The starting design is a 65-residue minibinder, and its target is a DUF4232 domain-containing protein from Actinomycetes. Every structure and binding outcome here is a computed prediction, and none comes from an assay.

Target sequence: MRTLPIAVTALAATLTLTLTACGGDDDGSGGDKKTGGEKKTSSSTACPADKLSQEVVASEAPAAGDTGTVSVTLTNGSGADCTLKGFPTVELNAGTTSWAVAPEKSAEPEKLTVKQDETAGFTITYVRGPAGDAEKGAAATTVKCELPGADGELSFAWKYGEVALKSASKPDASVTPLQRTGD

Starting binder sequence: GDEYDVTIYRRRYGYDDYYQYVVDIYNPRRREYREYTFYGREYEFYYYIYRRLPRYRDYFELFIR

The binder lays its third strand alongside a target strand. Binder residues Arg31, Tyr33, Glu35 and Thr37 make backbone hydrogen bonds with the target's Glu60, Ala58, Val56 and Gln54, respectively. Salt bridges accompany this pairing, including binder Arg34 to target Glu55 and binder Asp24 to target Lys159.

Each trial mutates the working design, the best binder so far, and is compared with it.

## Trial 1: Y15N

The binder's Tyr15 sits in a loop, with no lasting target contact. What would you expect from Y15N?

Expect roughly unchanged binding in the model. The pose shifts, but Asn15 also finds no partner, so there is probably little to gain or lose. Tyr15 stays.

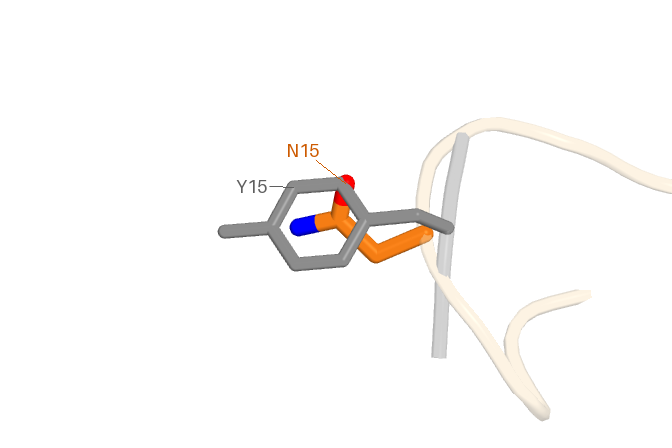
Y15N, with the old side chain gray and the new one orange; target residues, blue in these close-ups, are too distant to appear here. These views use one predicted model apiece and draw its polar contacts as dashes; some don't hold up in repeat predictions, and the text doesn't count them.

## Trial 2: R12Y

Arg12, in the binder's first strand, rests against target Leu11. Does R12Y improve binding?

No, predicted binding stays about the same. Tyr12 holds no steady contact in the shifted pose, suggesting that the Leu11 contact contributes little. Arg12 stays.

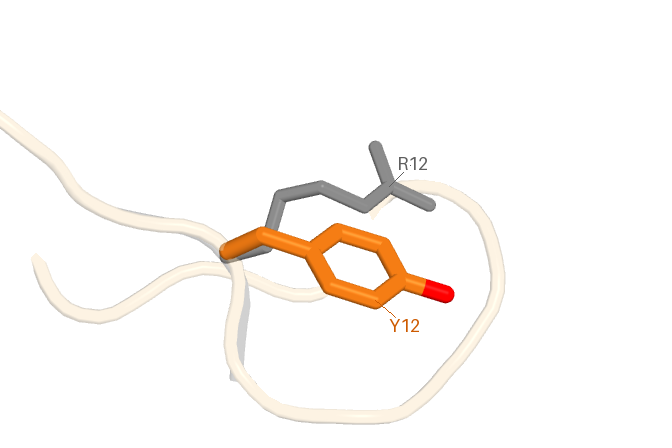
R12Y, with no target residue in drawing range.

## Trial 3: Y33F and Y47R

Besides its backbone bond, binder Tyr33 lies against the target's Glu60, Lys159 and Tyr160. Tyr47, in the binder's first helix, has no regular partner. Does combining Y33F and Y47R weaken binding?

No, it is predicted to strengthen it, and both mutations enter the working design. Phe33 keeps the same contacts, so the hydroxyl seems dispensable. Arg47 stays clear of the target, while the pose shifts and binder Arg52 gains a hydrogen bond to target Thr75. Neither mutation can be credited alone.

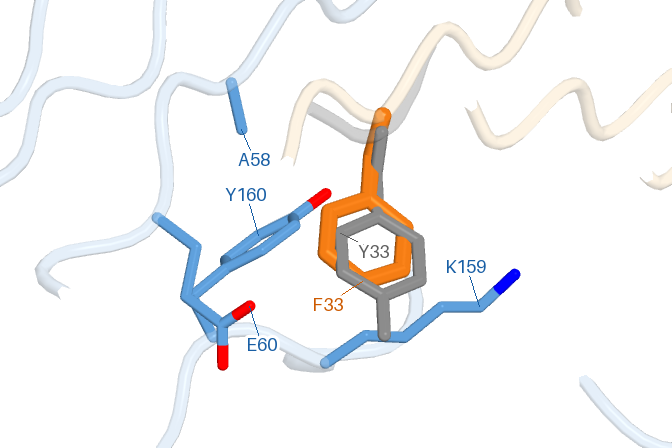
Y33F beside target Ala58, Glu60, Lys159 and Tyr160.

## Trial 4: Y13H

The binder's loop residue Tyr13 leans on target Asp50. What should Y13H do?

Expect little change in computed binding. His13 keeps that contact and adds a hydrogen bond to Asp50 as the pose shifts. Such a bond may only replace one with water, for little net gain. Tyr13 stays.

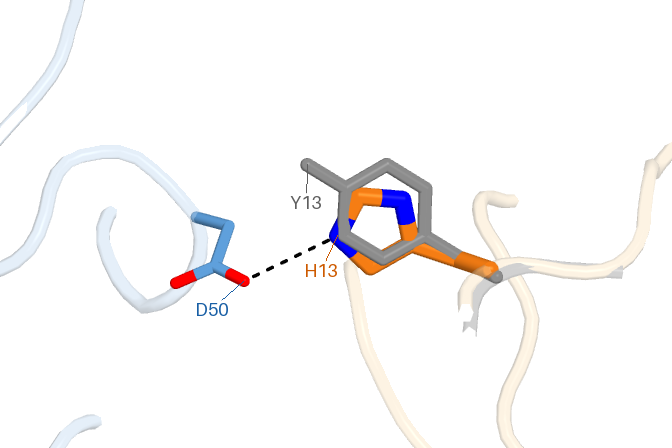
Y13H beside target Asp50.

## Trial 5: T37S

Binder Thr37, in the pairing strand, nestles against target Gln54 and bonds to its backbone. Does T37S make the binder bind better?

Yes, predicted binding goes up, and Ser37 joins the working design. It keeps both interactions in a shifted pose. The contacts do not explain the gain, though shedding a methyl group may let the strands settle more comfortably.

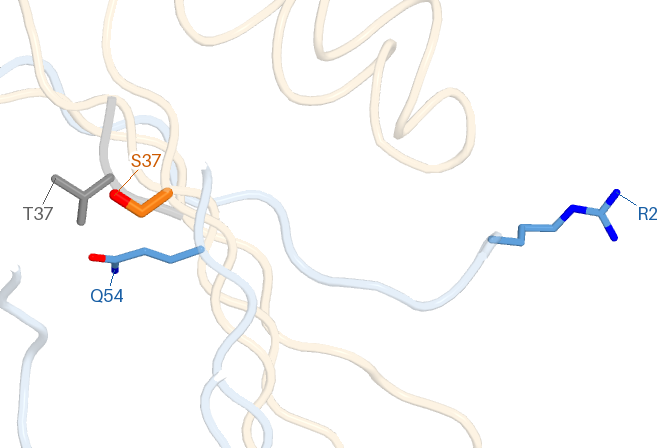
T37S with target Arg2 and Gln54.

## Trial 6: Y26L

Tyr26, in the binder's second strand, only grazes target Glu60. Does Y26L weaken binding?

Yes, the prediction is far worse, and Tyr26 stays. The model can no longer place the binder with confidence. So faint a contact hardly explains this; the ring may instead brace the neighbouring strand that pairs with the target.

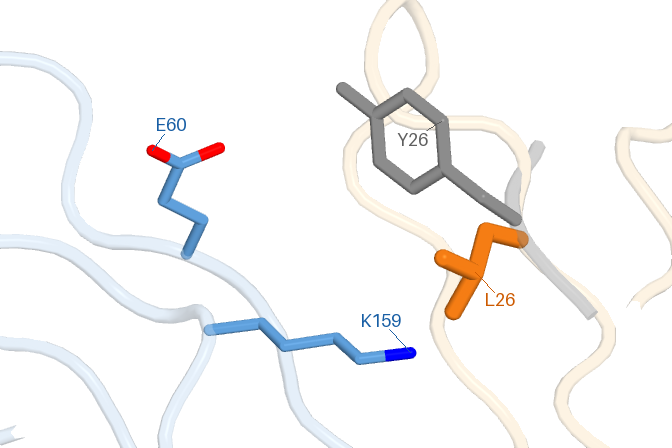
Y26L, laid onto the earlier pose, with target Glu60 and Lys159.

## Trial 7: R34P and R55E

Binder Arg34 forms a salt bridge with target Glu55 and lies against target Val57, while the binder's loop residue Arg55 has no stable contact. What would you expect from R34P with R55E?

Expect weaker binding, the model says, so neither is kept. The binder takes a different pose, in which neither new residue holds on to the target. Proline is the likelier cause, since it removes the charge and fits strands poorly, but the pair leaves that unproven.

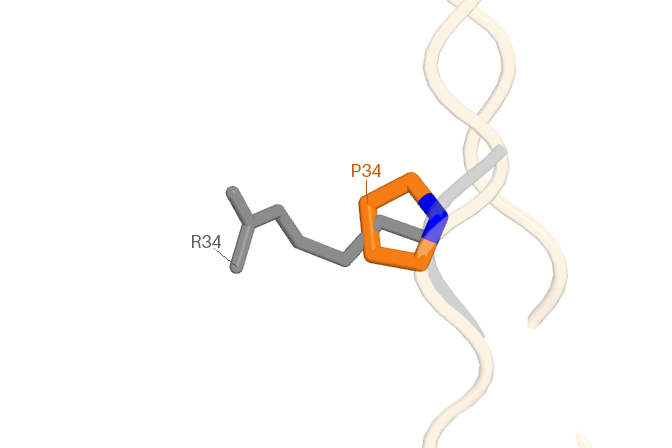
R34P, with no target residue close enough to show.

## Trial 8: R11E

Arg11, in the binder's first strand, just brushes target Ser155. Does R11E help binding?

No, it is predicted to bind worse, and Arg11 stays. The pose shifts and Glu11 has no lasting contact. The charge reversal may suit this acidic target face poorly, though no specific repulsion is evident.

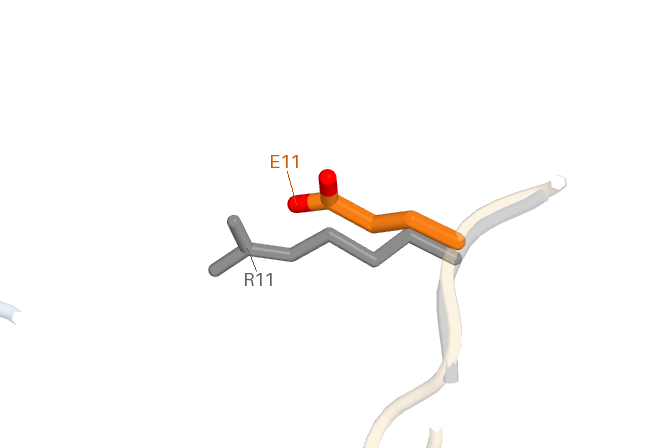
R11E, with no target residue drawn.

## Trial 9: F33M

Binder Phe33 bonds to the backbone of target Ala58 and sets its ring against target Glu60, Lys159 and Tyr160. Does F33M weaken binding?

Yes, severely in the prediction, so Phe33 stays. No reliable pose emerges. Methionine is hydrophobic but flexible, and probably cannot replace the flat surface that phenylalanine and tyrosine both offer.

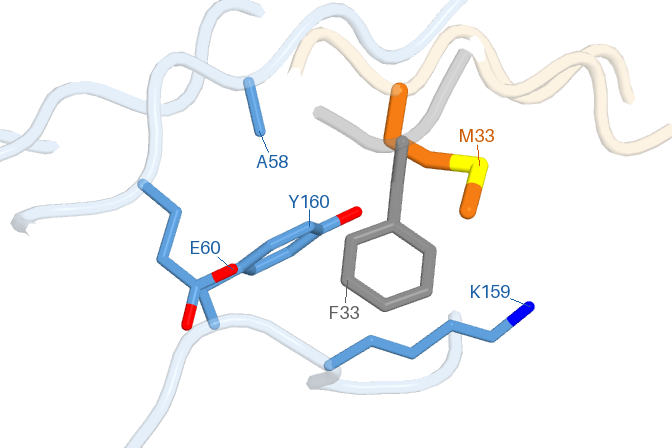
F33M with target Ala58, Glu60, Lys159 and Tyr160.

## Trial 10: R10L

Arg10, in the binder's first strand, has no consistent target contact. What might R10L do?

Expect weaker predicted binding; Arg10 stays. Leu10 merely skims target Thr18 in a shifted pose. The contacts leave the loss unexplained.

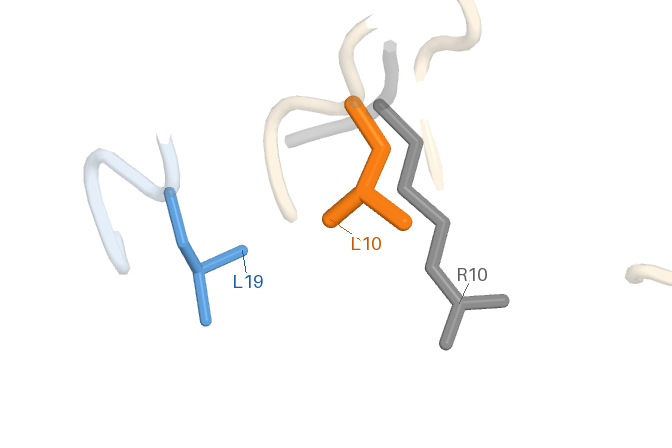
R10L near target Leu19.

## Trial 11: Y48V

Tyr48, in the binder's first helix, presses on target Ser53. Does Y48V tighten binding?

No, modelled binding gets worse, and Tyr48 stays. The pose shifts and Val48 loses the contact. Valine is probably too short to reach, and it is also a poor helix former.

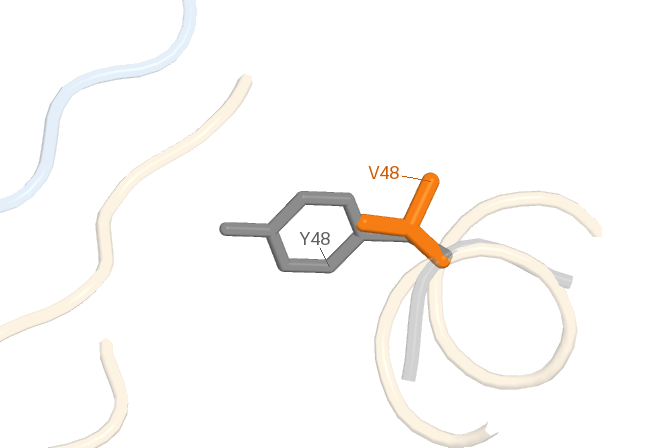
Y48V, with no target residue near enough to draw.

## Trial 12: F33V and F63Y

Binder Phe33 still rests on target Glu60, Lys159 and Tyr160, while Phe63, in the binder's second helix, has no steady partner. Do F33V and F63Y together weaken binding?

Yes, they are predicted to weaken it greatly, and both are dropped. The binder has no dependable placement. Given the methionine result, losing the ring at position 33 is the likely cause, although F63Y may contribute.

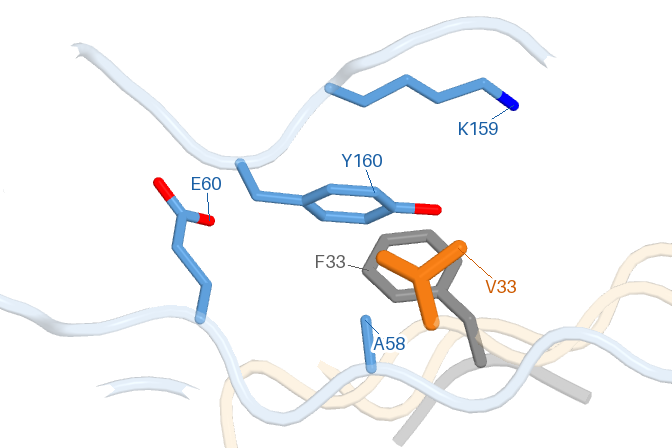
F33V with target Ala58, Glu60, Lys159 and Tyr160.

## Trial 13: E3D and Y9F

In the working design, neither the loop residue Glu3 nor the first-strand Tyr9 stays in touch with the target. What would you expect from E3D with Y9F?

Expect weaker binding in the model, so neither carries forward. The pose shifts, and neither Asp3 nor Phe9 gains a steady contact. The interface offers no clear reason, and the two effects cannot be separated.

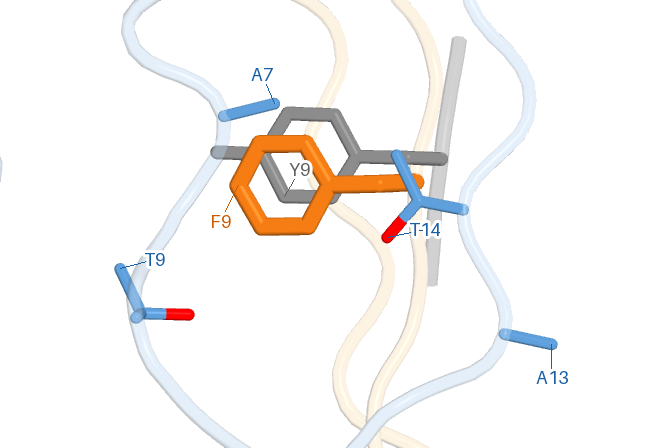
Y9F near target Ala7, Thr9, Ala13 and Thr14.

## Trial 14: F33I

F33I puts a branched, strand-friendly side chain where the binder's ring meets target Glu60, Lys159 and Tyr160. Does it improve binding?

No, predicted binding is far worse, and Phe33 stays. The model settles on no trustworthy pose. With methionine and valine, this suggests that the site needs an aromatic ring and that hydrophobicity alone is insufficient.

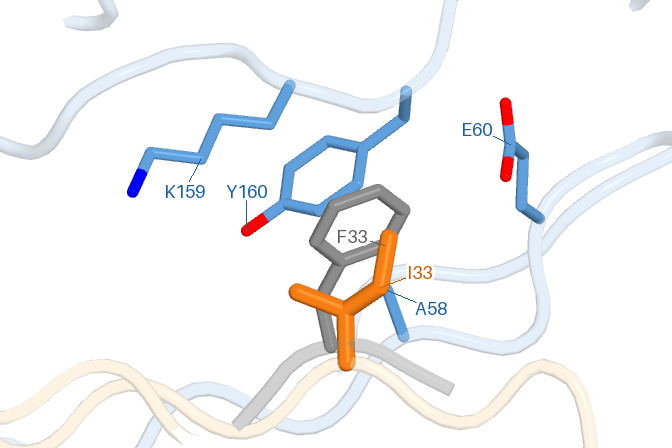
F33I with target Ala58, Glu60, Lys159 and Tyr160.

## Trial 15: E35H

Binder Glu35 bonds to the backbone of target Val56; its initial salt bridge to target Lys159 is absent in the working design. Does E35H weaken binding?

No, it is predicted to strengthen it greatly, and His35 is kept. The backbone bond remains, and the new ring lies against Val56. As the pose shifts, binder Tyr48 gains contact with target Thr75, while binder Tyr13 stops leaning on target Asp50. A largely neutral ring probably suits the nonpolar valine better than an unpaired carboxylate does.

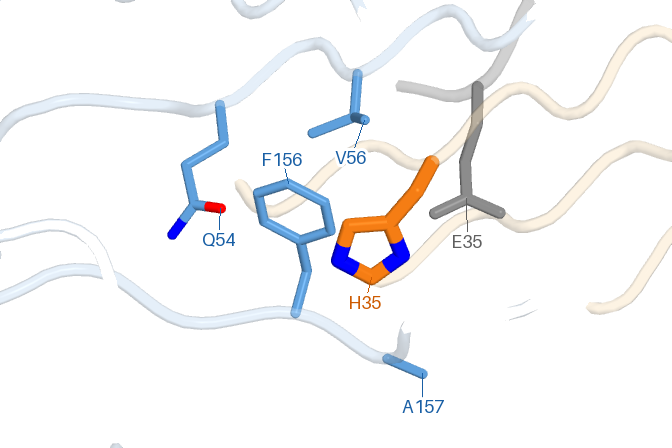
E35H with target Gln54, Val56, Phe156 and Ala157.

## What this target wants

The best design carries Y33F, E35H, T37S and Y47R. Its modelled interface is confident, and its predicted binding is far better than the starting design's.

Final binder sequence: GDEYDVTIYRRRYGYDDYYQYVVDIYNPRRREFRHYSFYGREYEFYRYIYRRLPRYRDYFELFIR

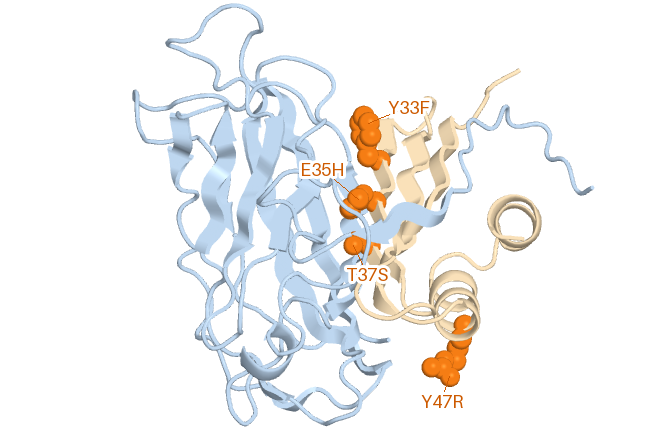
The final complex, with the target pale blue, the binder pale orange and the mutated side chains as orange spheres.

The predictions favor a binder strand, residues 31 to 37, paired with the target backbone from Glu60 to Gln54. Along it, they favor an aromatic ring at 33 against target Glu60, Lys159 and Tyr160, histidine over glutamate at 35 against target Val56, and a small serine at 37 beside target Gln54.

Complementary charges flank the pairing: binder Arg31 meets target Glu60, binder Arg34 and Arg52 meet target Glu55, and binder Asp24 meets target Lys159. The models also favor keeping the binder's Tyr26, despite its faint contact, and its Tyr48, which reaches target Ser53, Gln54 and Thr75.

They argue most strongly against aliphatic replacements for the rings at binder positions 26 and 33. Valine at 48, leucine at 10, glutamate at 11 and, less certainly, proline in the pairing strand are also disfavored. The substitutions tried at 12, 13 and 15 make little predicted difference.